Q: The target is small ribosomal subunit protein uS15 from Dinoroseobacter shibae: MSITAEEKARLIKEYATKEGDTGSPEVQIAILSSRIATLTEHFKSHKKDNHSRRGLLMMVAQRRKLLDYVKGKDEARYQKLISSLGLRR

The starting minibinder is: GLSPEEEIEKLFREEALEALRKMAGESPDGSMLSTEEAVRQQADALLNWLEEFIDRGDNEDIRALLSAIGLSDEVIDRIIALAEEYRAAQ

Predicted starting complex, target first:
């Protein structure tokens, strides 16, 4: 289940690292986090939807990969990002 | 013994690795040389995400995530009980 264009635009605006930023790790991770939350809610009522299950697990892995990329480049940037998203580490 | 949090991590890793290996074995094409590494990385990512739900007390979200991985209801109930114990001790 995809997020709305309005929600995506809001996340881009909120997480942009500079004006016009639509593709930085911060923006990508925020969009993934929203999609993960949406798909998690979908899966609660559609437990046998194996396609959605694989999509959920793939997005979680993709988000971690991007988070690890940011951490490797800039620890302070990473710490700010995970705090903003409410992640432990 | 293990703290509730340590017990959750141990139980999750044991069960999730097995479940994720089964899921990976169902893939149509083999990146077989990296399959175990990929499964381990997935389990780590999912554990990190699970820890957020444990802290927030979102048992419905915990069940949804663990069900998506393929853990049994018995294991899921055990993890939820430990999460409740962890939160009660905070």
């Amino acid at each position: 289940m995809s997020i709305t264009a309005e929600e995506k635009a809001r996340l881009i605006k909120e997480y942009a690292t500079k004006e016009g930023d639509t593709g930085s790790p911060e923006v990508q991770i925020a969009i993934l986090s929203s999609r993960i939350a949406t798909l998690t809610e979908h899966f609660k009522s559609h437990k046998k939807d194996n396609h959605s299950r694989r999509g959920l697990l793939m997005m979680v892995a993709q988000r971690r990969k991007l988070l690890d990329y940011v951490k490797g480049k800039d620890e302070a940037r990473y710490q700010k990002l995970i705090s903003s998203l409410g992640l432990r580490r | 013994g293990l703290s509730p949090e340590e017990e959750i991590e141990k139980l999750f890793r044991e069960e999730a690795l097995e479940a994720l290996r089964k899921m990976a074995g169902e893939s149509p094409d083999g990146s077989m040389l990296s399959t175990e590494e990929a499964v381990r990385q997935q389990a780590d990512a999912l554990l990190n995400w699970l820890e957020e739900f444990i802290d927030r007390g979102d048992n419905e979200d915990i069940r949804a995530l663990l069900s998506a991985i393929g853990l049994s209801d018995e294991v899921i109930d055990r993890i939820i009980a430990l999460a409740e114990e962890y939160r009660a001790a905070q």

A: Every structure and binding effect here is a computational prediction, not a measurement.

Q: E51K, in the binder's second helix: keep or toss?

A: Toss; predicted binding worsens. The replacement reverses a charge, but neither this design nor the start can be placed reliably on the target, so no contact explains the loss.

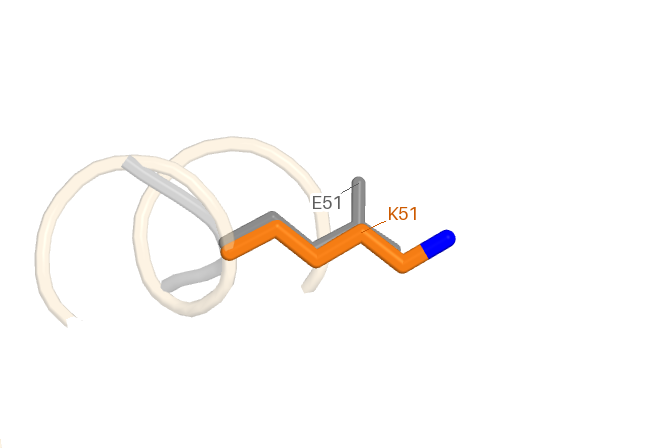
E51K, with the old binder laid onto the new pose, the old side chain gray and the new one orange; target residues, otherwise blue, are too distant to draw. These views use one predicted model apiece and draw its polar contacts as dashes; only those that persist from model to model count as bonds in the text.

Q: Compare the design carrying D55L and A64R with the start: which binds more tightly?

A: The start is predicted to. The binder's second helix loses an acid and its third gains a long, basic side chain. Placement remains uncertain, and neither replacement can be singled out.

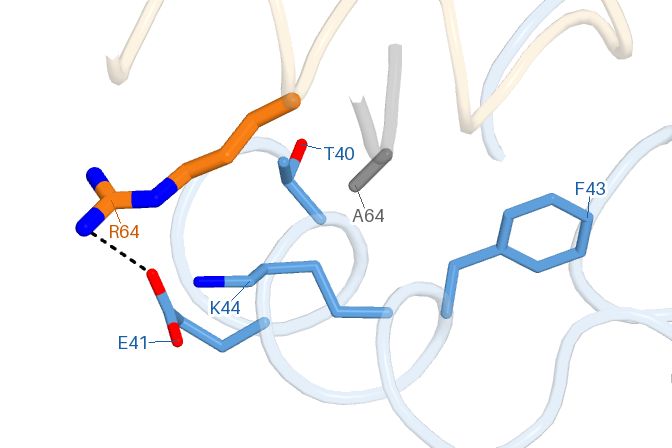
A64R, with target residues Thr40, Glu41, Phe43 and Lys44.

Q: Does the L46K design hold onto the target as well as the start?

A: No, it is expected to hold on less well. A charge replaces a hydrophobic side chain in the second helix, which might disturb packing, though there is no dependable pose to check. The start remains the current lead.

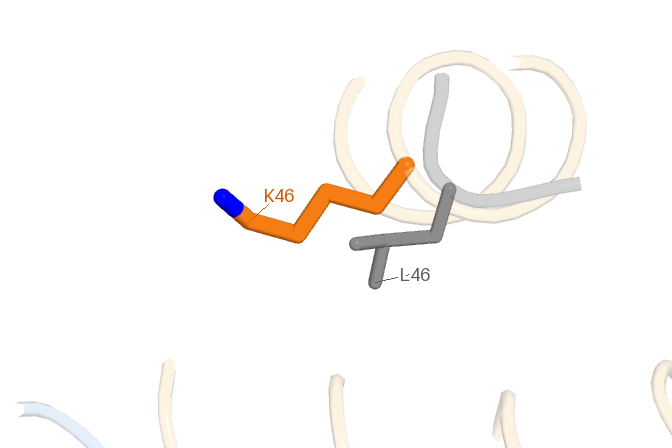
L46K, with the old binder laid onto the new pose and no target residue near enough to draw.

Q: Is the N48L design a poorer binder than the current lead?

A: No, it is a better one in the predictions, and becomes the current lead. The binder now settles into a defined pose, with Leu48 in its second helix against target Arg64, Leu87 and Arg89. Leucine probably suits this patch better than polar asparagine because it can meet both another leucine and the hydrocarbon stems of the arginines.

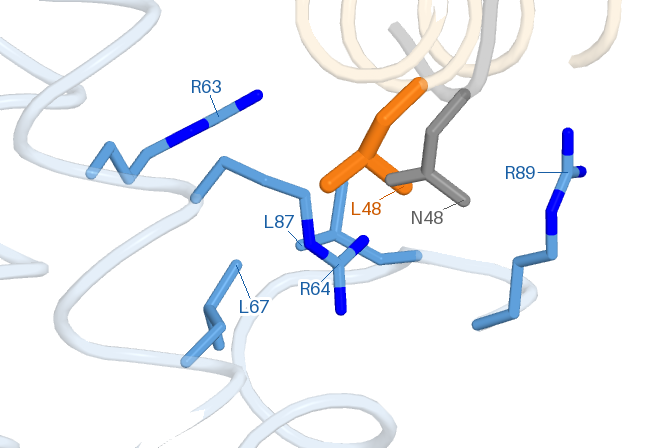
N48L, with target residues Arg63, Arg64, Leu67, Leu87 and Arg89.

Q: E5Q with E9D, both in the first helix: keep or toss?

A: Either; computed binding is about the same. Binder Glu5 forms a salt bridge with target Arg88, and glutamine substitutes a hydrogen bond. Binder Glu9 only grazes target Arg89, so the shorter aspartate has little to lose by falling out of contact. Neither is carried forward.

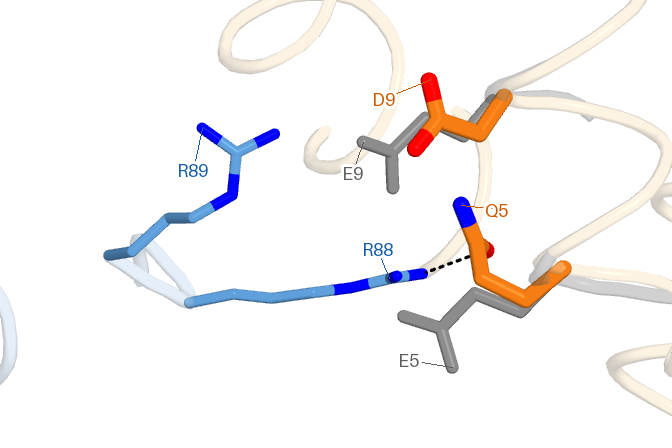
E5Q and E9D, with target residues Arg88 and Arg89.

Q: Which binds more tightly, the G30F design or the current lead?

A: The G30F design, by prediction, and it takes over. Glycine in this binder loop makes no lasting contact, whereas phenylalanine lies against target Asn50, Arg53, Arg54 and Leu57, plausibly helping by covering more surface. Nearby, binder Asp29 gains a backbone hydrogen bond to target Arg54 and binder Met32 rests on that same arginine, although binder Leu48 lets go of target Arg89.

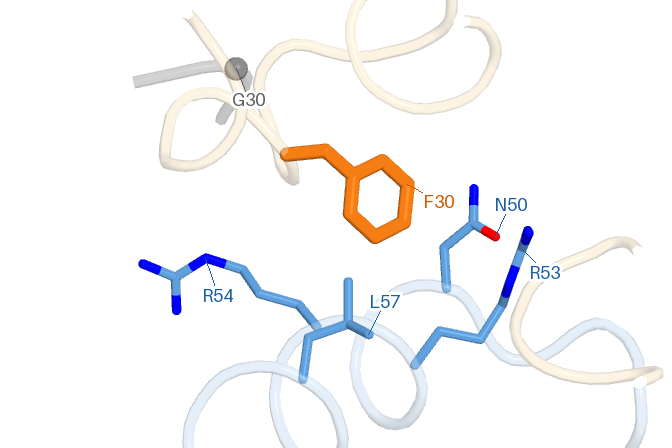
G30F, with the old binder laid onto the new pose, beside target Asn50, Arg53, Arg54 and Leu57.

Q: With W49T, A68M and G70W together, does the binder still hold on as well?

A: Yes, and it is modelled to hold on far better, so all three join the current lead. In the binder's second helix, bulky Trp49 lies against target Ser33, Ile36, Ala37 and Arg63; threonine trades that for a hydrogen bond to Arg63. In the third helix, Met68 keeps alanine's contact with target Phe43 and its backbone hydrogen bond to target Arg53, while adding packing against target Arg53, Leu56 and Leu57. The binder's loop residue Trp70 leans on target Arg53, which glycine only brushes.

Flexible methionine suits a hydrophobic patch, and aromatic rings pair well with arginine, but each replacement's share of the gain is unknown.

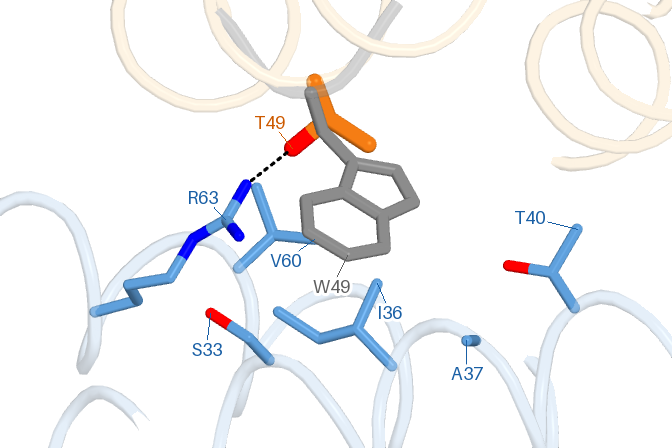
W49T, with target residues Ser33, Ile36, Ala37, Thr40, Val60 and Arg63.

Q: Is the I54Q design a poorer binder than the current lead?

A: No, it is predicted to be equivalent. Isoleucine in the second helix hardly reaches target Arg88, while glutamine hydrogen-bonds to it. That bond may merely replace one with water. The current lead keeps Ile54.

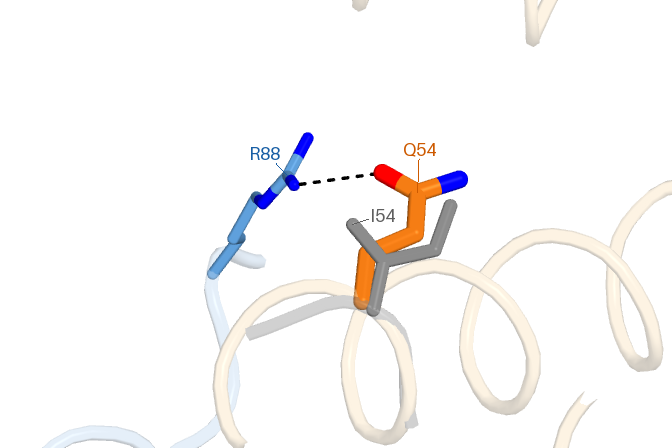
I54Q, with target residue Arg88.

Q: I69S, in the third helix: keep or toss?

A: Toss; modelled binding worsens. Binder Ile69 touches target Leu57 only lightly, and serine has no stable contact. Other packing goes too: binder Phe30 with target Asn50, binder Asp55 with target Arg88, and binder Met68 with target Leu57. This suggests that isoleucine helps hold the binding face in shape.

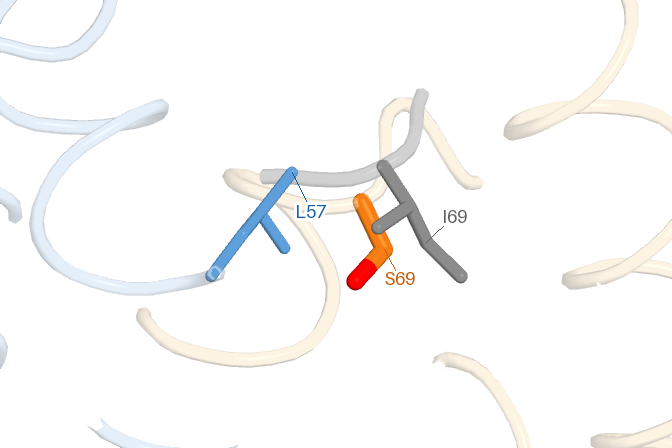
I69S, with target residue Leu57.

Q: Compare the F53T design with the current lead: which binds more tightly?

A: Neither; the predictions look equivalent. Phe53, in the binder's second helix, rests on target Thr40, and the smaller threonine loses that apparently dispensable contact. The current lead is unchanged.

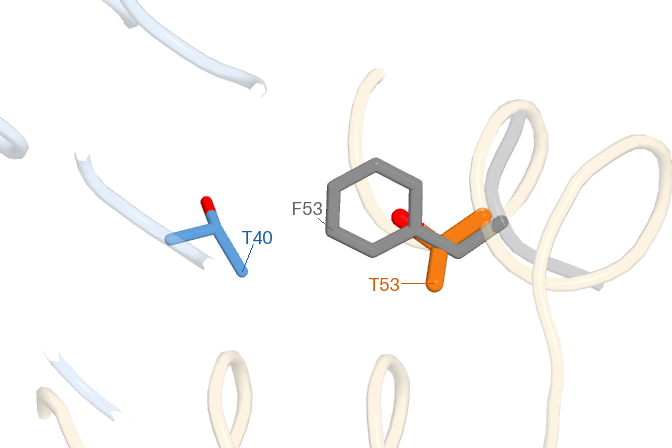
F53T, with target residue Thr40.

Q: Does the M68E design still hold onto the target as well?

A: Yes, just as well, as computed. Glutamate keeps the contacts with target Phe43 and Leu56 and the backbone bond to target Arg53. It gives up packing on target Arg53 and Leu57 but forms salt bridges with target Lys48 and Arg53. Since basic residues border this hydrophobic patch, charge pairing may make up for lost packing. The binder retains Met68.

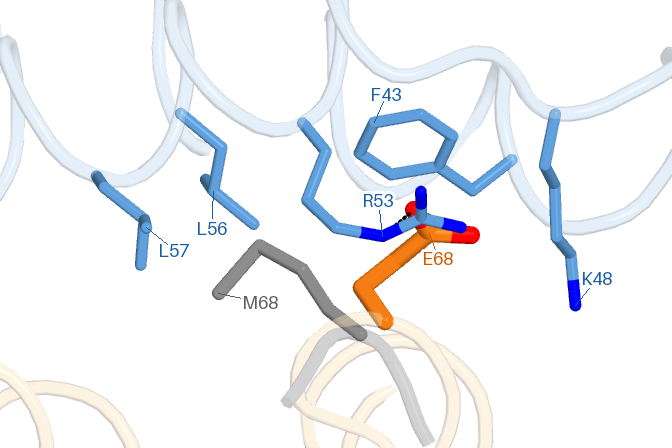
M68E, with target residues Phe43, Lys48, Arg53, Leu56 and Leu57.

Q: Does A64N, in the third helix, make a poorer binder?

A: No, predicted binding is comparable. Asparagine keeps alanine's contact with target Lys44 and also reaches target Thr40. Meanwhile that lysine switches its salt bridge from binder Asp61 to binder Glu60, which looks like an even exchange. The replacement is not adopted.

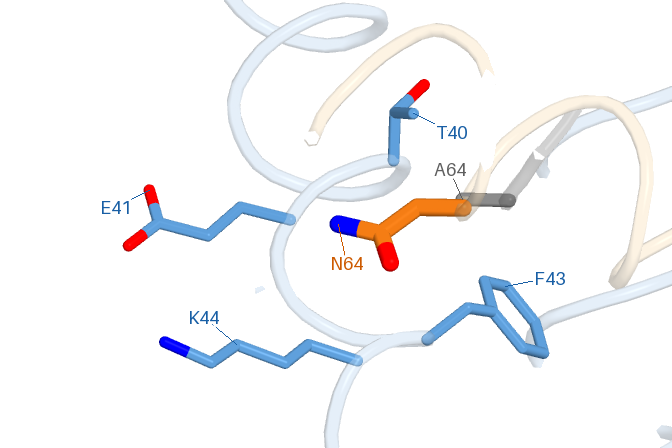
A64N, with target residues Thr40, Glu41, Phe43 and Lys44.

Q: F30L: keep or toss, binding-wise?

A: Either; expected binding is essentially unaffected. Leucine still meets target Arg54 and Leu57, though not Asn50 or Arg53. Binder Met68 loses its backbone bond to target Arg53, while binder Asp29 gains packing on target Arg54. A sizeable hydrophobic side chain seems sufficient here, even without a ring. The current lead keeps Phe30.

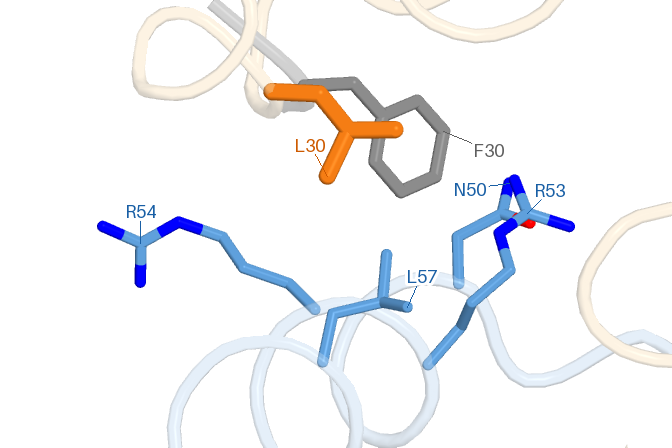
F30L, with target residues Asn50, Arg53, Arg54 and Leu57.

Q: Between the current lead and a design with F30Q and D55Y, which binds more tightly?

A: The current lead is predicted to, and it stays. Polar glutamine only skims target Arg54 and Leu57, where phenylalanine has broad contact. In the binder's second helix, Tyr55 still lies against target Arg88 but cannot form aspartate's salt bridge, and binder Glu51 and Tyr86 stop packing on that arginine. Either replacement, or both, could be responsible.

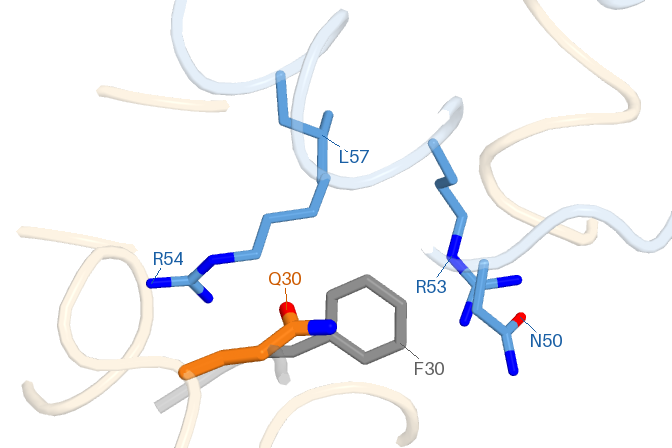
F30Q, with target residues Asn50, Arg53, Arg54 and Leu57.

Q: Does a design with M23Y and Q42V hold on as well as before?

A: No, it is computed to hold on far less well, and is set aside. In the current lead, first-helix Met23 rests on target Arg53, while second-helix Gln42 touches target Leu57 and hydrogen-bonds to its backbone. With both replaced, the binder has no reliable placement. Rigid tyrosine may fit poorly, or branched valine may unsettle its helix, but the effects cannot be separated.

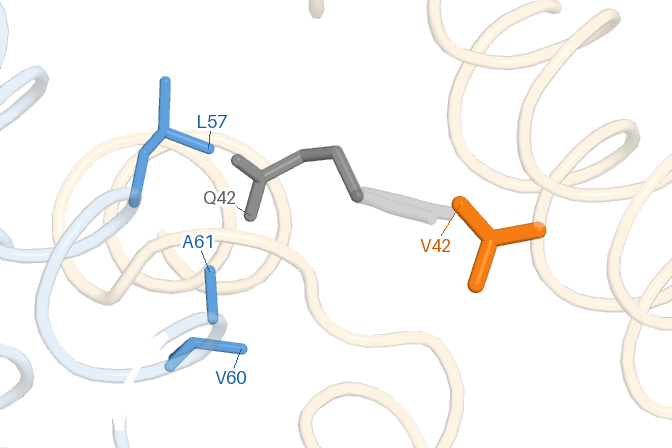
Q42V, with the variant laid onto the earlier design's pose, beside target Leu57, Val60 and Ala61.

Q: Is the Q42I design a poorer binder than the current lead?

A: No, an equivalent one in the predictions. Isoleucine loses the hydrogen bond to the backbone of target Leu57 and makes only glancing contact with target Leu57 and Ala61. That bond therefore appears inessential. The current lead stays as it is.

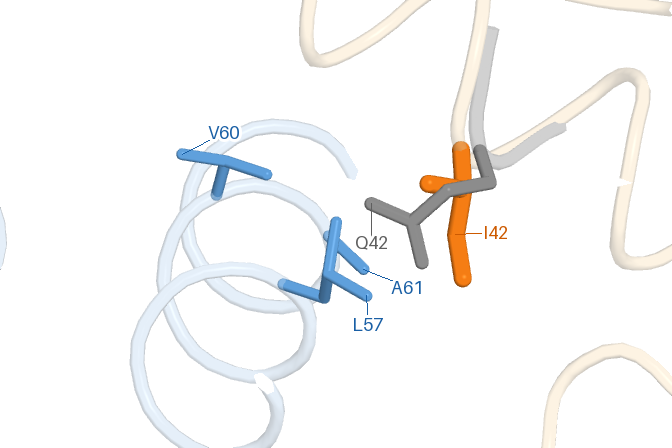
Q42I, with target residues Leu57, Val60 and Ala61.

Q: Q42I together with D61K: keep or toss?

A: Keep both; predicted binding improves. Asp61, in the binder's third helix, pairs with target Lys44 but sits near the like charge of target Glu41. Lysine instead forms a salt bridge with that glutamate and lies along target Ala37 and Thr40, while binder Glu60 takes over the pairing with Lys44. Some packing is lost, between binder Phe30 and target Leu57, and between binder Ala45 and Leu48 and target Arg64.

Binder Ile42 again makes only faint contact. Since Q42I alone changes little, the improved charge match from D61K is the likely cause.

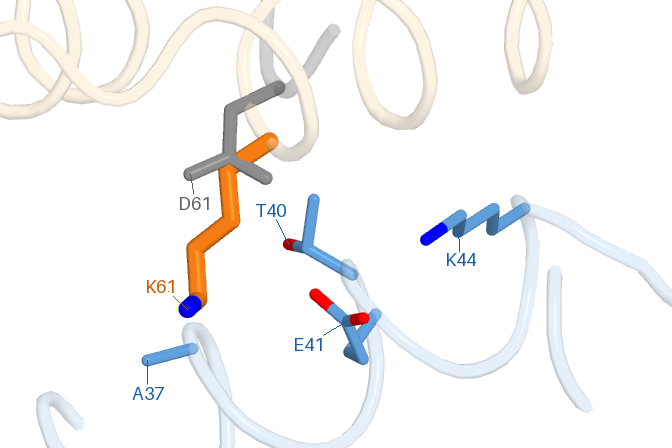
D61K, with target residues Ala37, Thr40, Glu41 and Lys44.

Q: Which design comes out best overall?

A: The one carrying G30F, Q42I, N48L, W49T, D61K, A68M and G70W. Its interface is modelled with confidence, and it is predicted to bind far better than the start. Its sequence is: GLSPEEEIEKLFREEALEALRKMAGESPDFSMLSTEEAVRQIADALLLTLEEFIDRGDNEKIRALLSMIWLSDEVIDRIIALAEEYRAAQ

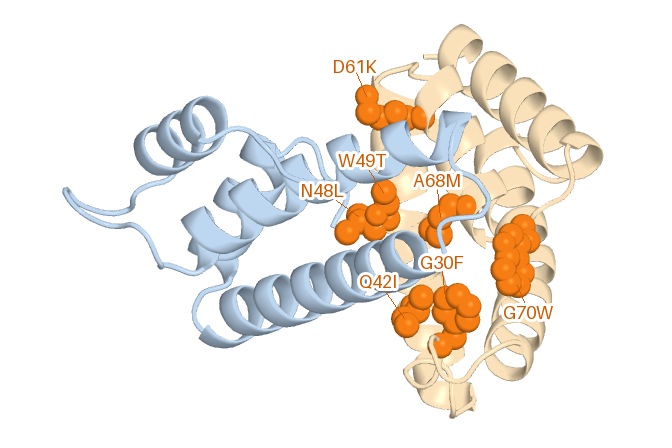
The whole final complex, with the target pale blue, the binder pale orange and side chains that differ from the start as orange spheres.

Q: What does this target want from a binder?

A: The predictions favor hydrophobic side chains against its leucines and arginine stems. On the binder, that means leucine at 48 and phenylalanine or leucine at 30, with Met32, Ala45 and Leu46 adding cover around target Leu57 and Val60. Binder Thr49, Met68 and Trp70 are favored as a group, although glutamate serves about equally at 68.

They also favor charges matched locally. Binder Glu5, Glu51 and Asp55 pair with target Arg88, binder Glu52 with target Arg63, and binder Glu60 with target Lys44. Yet on this largely basic surface, lysine appears preferable at binder position 61, which faces target Glu41.

They disfavor lysine at binder positions 46 and 51, at least in the starting design, and serine in place of binder Ile69. The pairs D55L with A64R, F30Q with D55Y, and especially M23Y with Q42V also fare worse. An added polar contact, as at binder position 54 or 64, brings no predicted gain by itself.